Q: The target is an N-acetyltransferase from Nocardioidaceae: MRLPATVATERLTLDLILPDEAARMVAATPDGRDPRWHPDYPRQDDRDAASMVKGSDAGAGWGPRHVTRTFDGLVFGSIGFFGPPAPADDGVDEAEIGYGLVADARGRGVATEAVRALLAQADALGVRVRASVLPDNAASIRVLAKCGFTELRGANEDGELVMARPLRSPG

The starting binder is a nanobody: QVQLQESGGGLVQPGGSLRLSCAASGFTFSIRAWRWYRQAPGEEREFVAFIRWRGGSTNYADSVKGRFTISRDNGKNTLYLQMNSLKPEDTAVYFCVASLALGERSWGQGTQVTVSS

In silico complex, binder last:
């Protein structure tokens, strides 16, 4: 199963983070910064996601992506899956999505727009999507609810609420 | 499909320090959280510390708060436990545990820590 290297939305470009760029994100050195990065990007969560890129997988599109504002190229967040789909207990292929934005980019529908774009890609391949979120993260819970994560699986052993989005027919 | 190997255990005097490491190999994409557990002879396994893989939030058992620090290096797929102000009651086999994306756990074989004069 493959996802496209670039997913575009009305306002956003979601490009896969490549290994050389991921290494610069993780290293976080001043001379390794991309001039397109928002001053607060990458956040620690973005660096953690980028650490997965280091060559254990051909990518196939199931890795982290920059959240880029299309009109000026500013990178201000990341979104993507934590690895390729795997069969869940009911035999349905399932992947976990994660995302985050720098603080001053929140509250403008950007996260919802980005999540919906990747959900459309997963839907086309018959992949169910889940997310894990801390219970006190009301903003992310609202985004996930808006995006159809209506299957509540309870808390995992790590104290996170696990939410899944039931599969839908494309048409 | 995640394998864990602890190291850094040993014999130390009361008040001393040790640093445990745990290296993960295999399909490390699936790791979502890390824990240390310990087990003294004849006792049940006891939770020691937790760190989330993403974001790095932590939680500790009351008996070790302020003395132990859990950390991880996601780029090296390695978990650490810094143990300071060690006491004889910290004597145990320490286990590294990885919580995986689908709810499974992978356990290391353990490393012995002995706190004795």
């Amino acid at each position: 199963m493959r996802l496209p290297a670039t997913v575009a939305t009305e306002r956003l470009t979601l490009d896969l983070i490549l290994p050389d760029e991921a290494a610069r994100m993780v290293a976080a050195t001043p001379d390794g910064r991309d001039p397109r990065w928002h001053p607060d990007y990458p956040r620690q969560d973005d660096r953690d996601a980028a650490s997965m890129v280091k060559g254990s997988d051909a990518g196939a599109g199931w890795g982290p992506r920059h959240v880029t504002r299309t009109f000026d190229g500013l990178v201000f967040g990341s979104i993507g899956f934590f690895g390729p789909p795997a069969p869940a207990d009911d035999g349905v292929d399932e992947a976990e999505i994660g995302y985050g934005l720098v603080a001053d980019a929140r509250g403008r529908g950007v996260a919802t727009e980005a999540v919906r774009a990747l959900l459309a890609q997963a839907d086309a391949l018959g992949v169910r999507v889940r997310a894990s979120v801390l219970p006190d993260n009301a903003a992310s819970i609202r985004v996930l609810a808006k995006c159809g994560f209506t299957e509540l699986r309870g808390a995992n052993e790590d104290g996170e609420l696990v939410m899944a989005r039931p599969l839908r027919s494309p048409g | 499909q995640v394998q864990l190997q602890e190291s850094g255990g040993g014999l130390v005097q009361p008040g001393g320090s040790l640093r445990l490491s745990c290296a993960a190999s295999g399909f490390t994409f699936s790791i979502r959280a890390w824990r240390w557990y310990r087990q003294a002879p004849g006792e049940e396994r006891e939770f020691v510390a937790f760190i989330r893989w993403r974001g790095g939030s932590t939680n500790y058992a009351d008996s070790v708060k302020g003395r132990f620090t859990i950390s991880r290096d996601n780029g090296k797929n390695t978990l650490y436990l810094q143990m300071n102000s060690l006491k004889p009651e910290d004597t145990a086999v320490y286990f590294c545990v990885a919580s995986l994306a689908l709810g499974e756990r992978s356990w290391g074989q353990g490393t012995q820590v002995t706190v004795s004069s």

Where does it sit?

A: Its binding loops, the CDRs, span a largely acidic site. On one side, the target offers a helix bearing Asp45, Asp48 and Met52, with Phe82 in a nearby loop. On the other are its strand residues Glu94, Glu96 and Arg130, and a loop carrying Glu157 and Asp158. All structures and binding effects here are computed predictions, not measurements. Numbering is sequential along each chain and follows no antibody scheme.

Q: Taking that as the baseline, what does F29L/E104R do?

A: Predicted binding is improved, and the mutant becomes the baseline. In CDR1, Leu29 rests against target Met52 as phenylalanine did. In CDR3, Arg104 grazes target Ala86 and Pro87, whereas glutamate had no lasting partner. Reversing that charge may suit an acidic surface, but either replacement could be responsible.

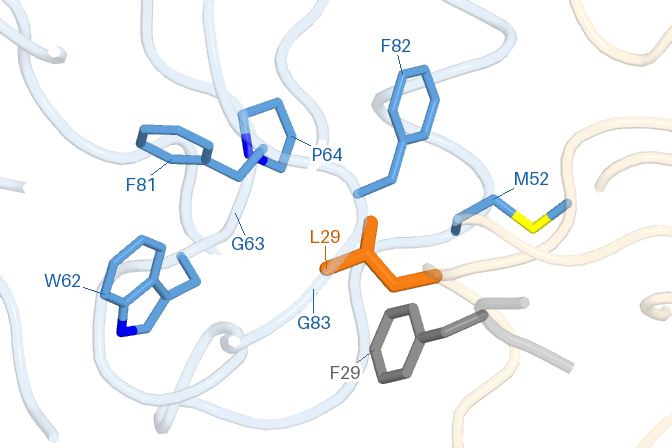
F29L near target Met52 and Gly83, with the old side chain gray, the new one orange and target residues blue. The close-ups each come from a single predicted structure, whose polar contacts are dashed; some don't hold up in repeat predictions, and the text doesn't count them.

Q: What about S99Y/A101Y, in CDR3?

A: It ranks far lower and is dropped. Binder Ser99 lay at the edge of target Asp158, and Ala101 against target Glu96. With two tyrosines, the nanobody cannot be placed reliably. The rings may need more room than this stretch offers.

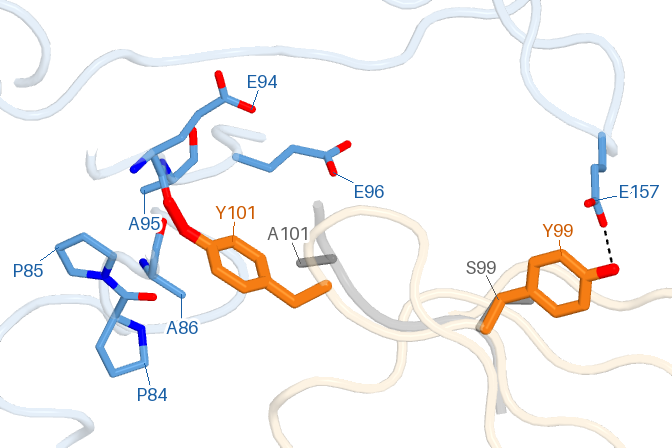
S99Y/A101Y, with target Ala86, Glu94, Glu96 and Glu157.

Q: And A101G/L102R?

A: Predicted binding is sharply reduced, so the baseline stands. Binder Leu102 nestled against target Ala86, Glu94, Ala95 and Arg130, while its backbone hydrogen-bonded to Glu96. No dependable complex emerges for the mutant. Glycine might loosen the loop, and arginine might be repelled by target Arg130.

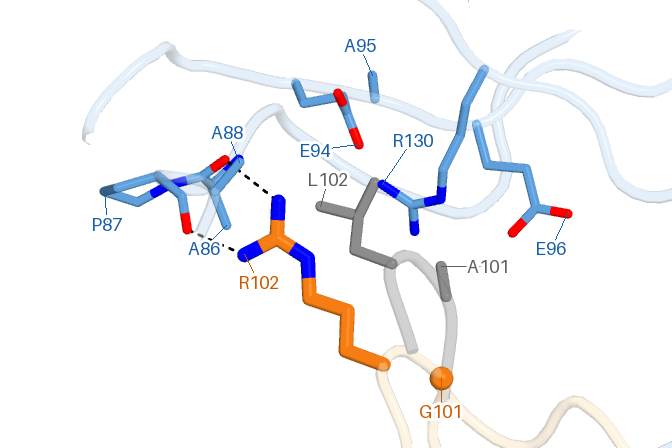
A101G/L102R beside target Ala86, Glu94, Glu96 and Arg130.

Q: How does G103D fare?

A: It ranks far higher and is carried forward. The CDR3 glycine only brushed target Arg130, but aspartate forms a salt bridge with it. Binder Asn74 loses its contact with target Ser51, apparently at little cost. Since this is a lone replacement, the charge pair is the likely cause: even an acidic site can reward a well-placed acid.

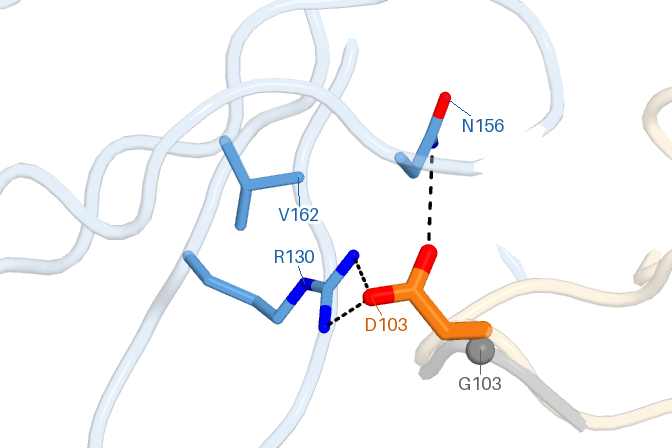
G103D with target Arg130, Asn156 and Val162.

Q: What happens with R54I/R105K?

A: Predicted binding is improved, and both are kept. In CDR2, Arg54 lay against target Asp45 and Phe82, close to the like charge of Arg43. Isoleucine keeps both contacts and adds target Asp48 and Ala49, while binder Trp53 gains hydrogen bonds to target Ser51 and the Asp48 backbone. In CDR3, Lys105 preserves the salt bridge to target Glu157. Less repulsion and closer packing at 54 are plausible reasons, though that replacement is not isolated.

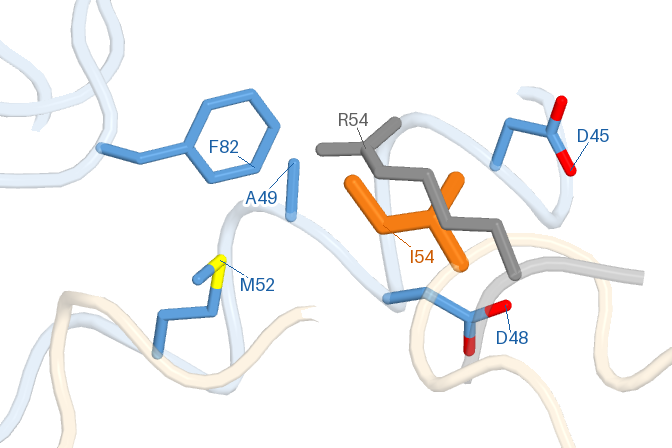
R54I among target Asp45, Asp48, Ala49 and Phe82.

Q: What of L29S/L102F?

A: That mutant ranks much lower, and both leucines stay. Binder Leu29 touched target Met52, Gly63 and Gly83, while Leu102 lay across the target's strands. The new complex is too uncertain to read. Serine may supply too little nonpolar surface, or the rigid phenylalanine ring may fit poorly.

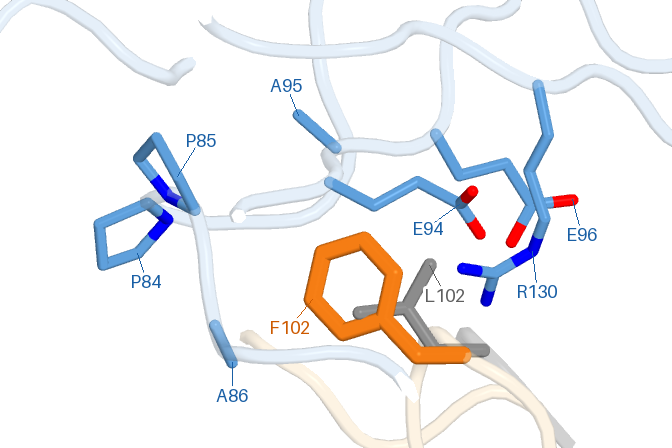
L102F near target Ala86, Glu94, Glu96 and Arg130.

Q: How does T28I/W53H compare?

A: It ranks higher and takes over as the baseline. In CDR1, Thr28 skimmed target Met52 and Lys54, whereas isoleucine settles against both, perhaps because it is more hydrophobic. His53 retains tryptophan's packing against target Asp48 and Met52, along with both hydrogen bonds, so the larger ring seems dispensable. Binder Ile31 also meets Met52, although framework Asn74 loses hydrogen bonds to target Ser51 and Lys54.

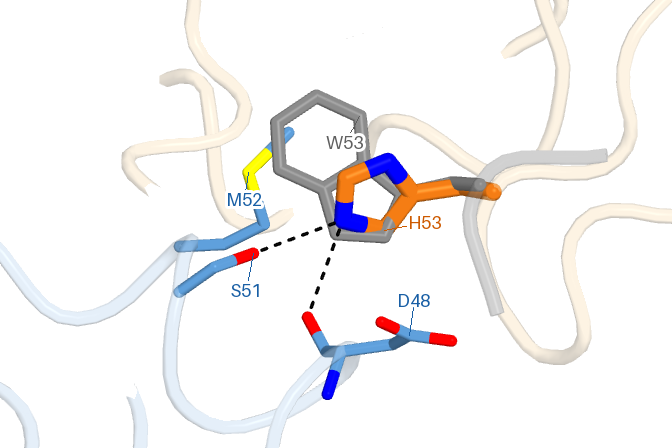
W53H alongside target Asp48, Ser51 and Met52.

Q: And S30N/H53L/A101V?

A: Predicted binding is improved, and all three are adopted. In CDR1, Asn30 hardly reaches target Phe82, just like serine. Leu53 gives up histidine's hydrogen bonds but still leans on target Asp48 and Met52. Val101 keeps alanine's contact with target Glu96 and extends to Phe82. Elsewhere, binder Arg104 gains a salt bridge to target Asp89. These gains may outweigh the lost bonds, but no single replacement can take the credit.

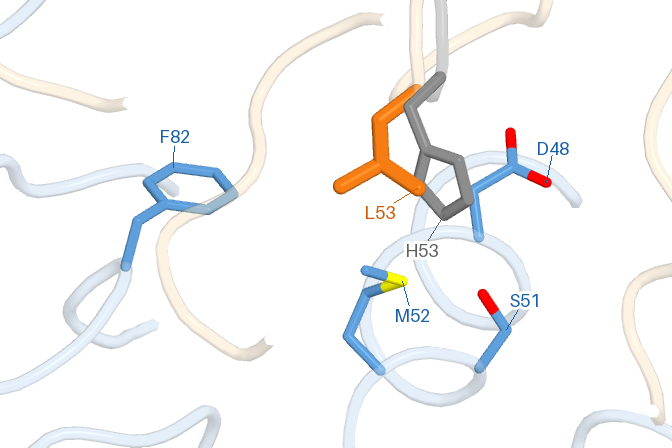
H53L with target Asp48, Ser51, Met52 and Phe82.

Q: What does V101R do?

A: It ranks lower, so valine remains. Arg101 still contacts target Phe82 and Glu96, and forms a salt bridge with the latter. However, binder Arg32 loses those same partners and pairs with target Asp158, while Arg104 loses its bridge to target Asp89. The new charge pair appears to displace an existing one.

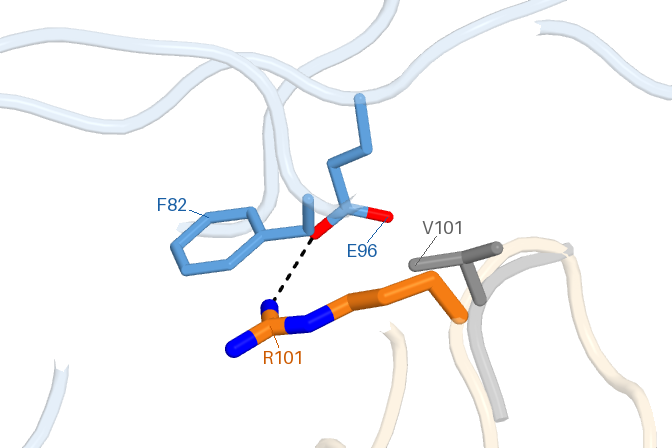
V101R next to target Phe82 and Glu96.

Q: What is the result for L102H/D103Q?

A: Predicted binding is greatly reduced, and neither is kept. His102 stays against target Ala86 and Glu94, hydrogen-bonding to their backbones and to Arg130. Gln103, though, loses the Arg130 salt bridge and only brushes target Val162. CDR1 also sheds contacts with target Met52, Gly83 and Pro84. The added hydrogen bonds seemingly cannot repay those losses.

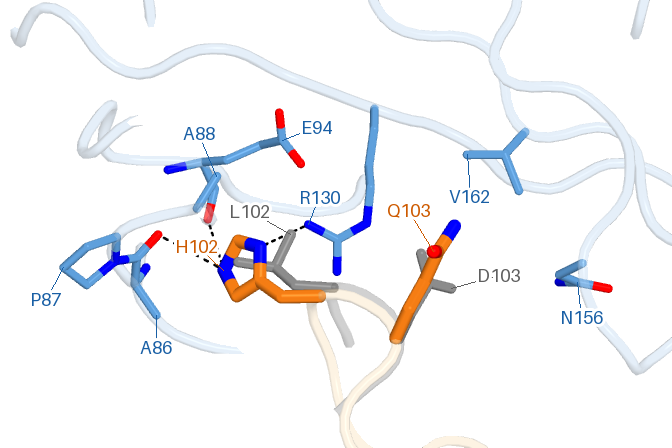
L102H/D103Q amid target Ala86, Glu94, Arg130 and Val162.

Q: How about D103L/R104G?

A: The mutant ranks far below the baseline and is discarded. The salt bridges to target Arg130 and Asp89 vanish, as does Arg104's hydrogen bond to the target Pro87 backbone. Leu103 scarcely reaches Asp89, and Gly104 finds no stable partner. The nanobody shifts and loses some CDR1 packing, suggesting that these charged residues help hold its orientation.

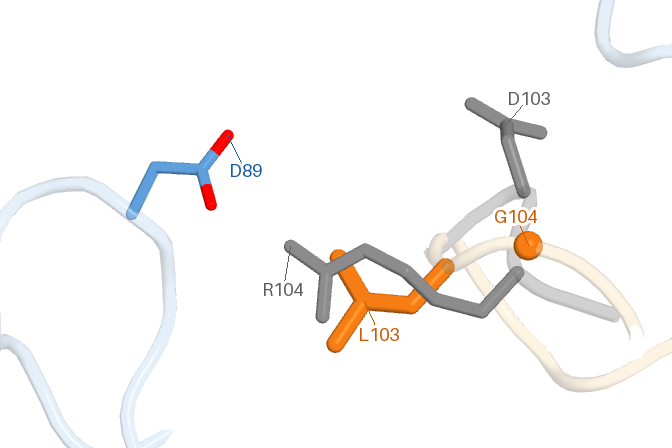
D103L/R104G near target Asp89, with the old binder superimposed on the new pose.

Q: Where does L53F/I54R land?

A: Lower than the baseline, which is retained. Phe53 touches target Asp48 and Met52 as leucine did. Arg54 keeps target Asp48, Ala49 and Phe82 but no longer packs against Asp45, which gains a hydrogen bond from the binder's Gly55 backbone. Binder Ile31 parts from target Met52. These modest changes do not clearly explain the decline.

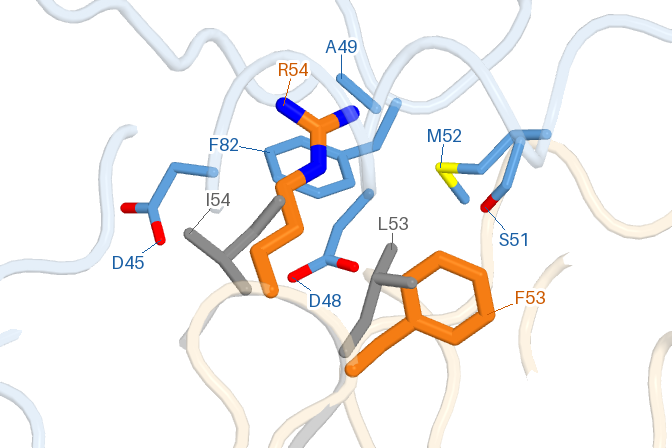
L53F/I54R beside target Asp45, Asp48, Met52 and Phe82.

Q: What follows from W34I/R35Y/D103W?

A: Predicted binding is strongly reduced, and the baseline holds. In CDR1, Trp34 rested on target Met52 and Arg35 paired with target Glu157 and Asp158, while CDR3's Asp103 paired with target Arg130. No trustworthy placement remains. Removing packing and charge pairs together may be too much, but their shares cannot be separated.

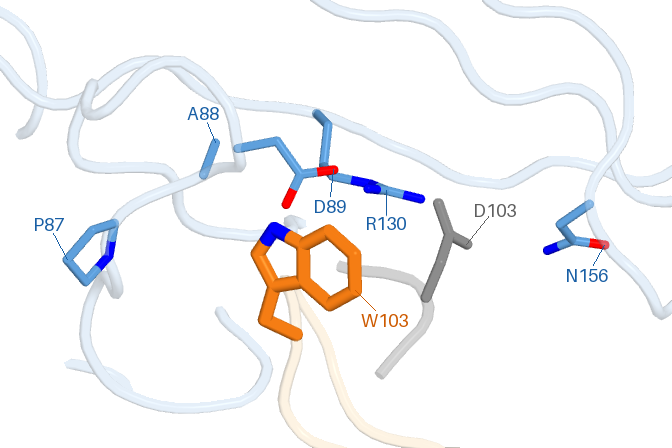
D103W near target Asp89, Arg130 and Asn156, with the mutant overlaid on the earlier design's pose.

Q: And L29W/D103Y?

A: It ranks much lower and is set aside. Trp29 keeps target Gly83 but trades Met52 for Lys54, Phe82 and Pro84. Binder Ile28 and Ile31 lose Met52 too. Tyr103 touches target Asn156 and hydrogen-bonds to the Arg153 backbone, in place of the Arg130 salt bridge. The rings find new partners, apparently less useful ones.

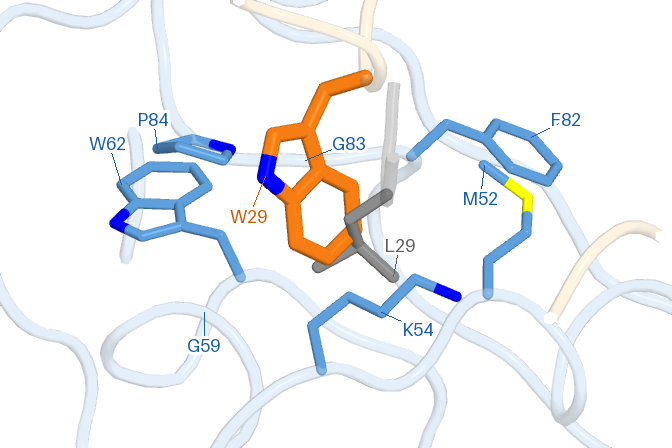
L29W with target Met52, Lys54, Phe82, Gly83 and Pro84.

Q: What does R32I/L102E give?

A: Predicted binding is heavily reduced, so neither is adopted. In CDR1, Arg32 lay on target Phe82 and paired with Glu96, while Leu102 met target Ala86, Glu94 and Arg130. The mutant has no reliable binding geometry. Isoleucine cannot make that salt bridge, and glutamate may be repelled by target Glu94.

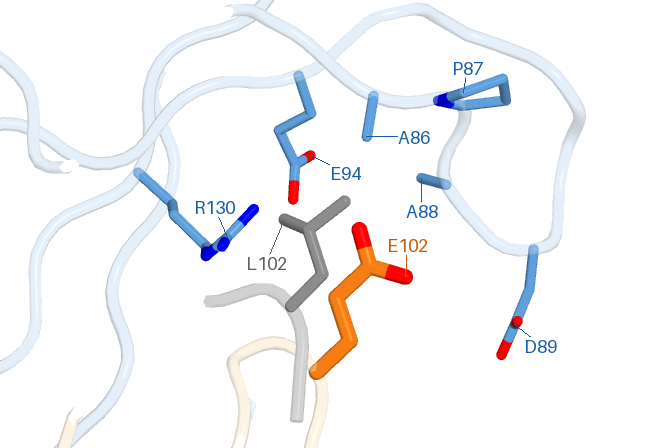
L102E among target Ala86, Asp89, Glu94 and Arg130.

Q: Which design is best overall?

A: The baseline reached with S30N/H53L/A101V, which ranks far higher than the start. Altogether it carries T28I/F29L/S30N/W53L/R54I/A101V/G103D/E104R/R105K.

Its sequence is: QVQLQESGGGLVQPGGSLRLSCAASGFILNIRAWRWYRQAPGEEREFVAFIRLIGGSTNYADSVKGRFTISRDNGKNTLYLQMNSLKPEDTAVYFCVASLVLDRKSWGQGTQVTVSS

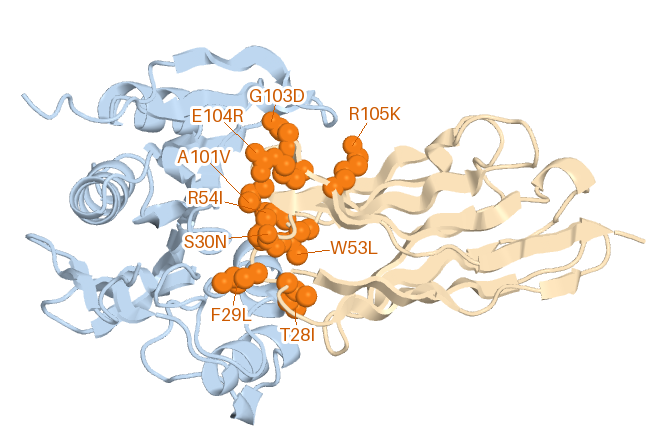
The whole final complex, with the target pale blue, the binder pale orange and side chains that differ from the start as orange spheres.

Q: So what does this target want from a binder?

A: The predictions favor nonpolar packing around target Met52 and Phe82, supplied by aliphatic side chains at binder positions 28, 29, 31, 53, 54 and 101, together with Trp34. They also favor keeping Leu102 against the target's strands, although it is only ever replaced alongside another residue.

Beside that packing, they favor individually matched charges. The clearest case is binder Asp103 facing target Arg130. The binder's basic residues meet the target's acids: Arg32 with Glu96, Arg35 with Glu157 and Asp158, Arg104 with Asp89, and Lys105 with Glu157.

They argue against giving up the acid at 103, or adding an arginine at 101 that appears to compete with Arg32. Mutants that bring aromatic rings into CDR3 all rank far lower, though each carries several replacements. Extra hydrogen bonds or larger side chains seem a poor trade when they cost an established salt bridge or the packing around target Met52.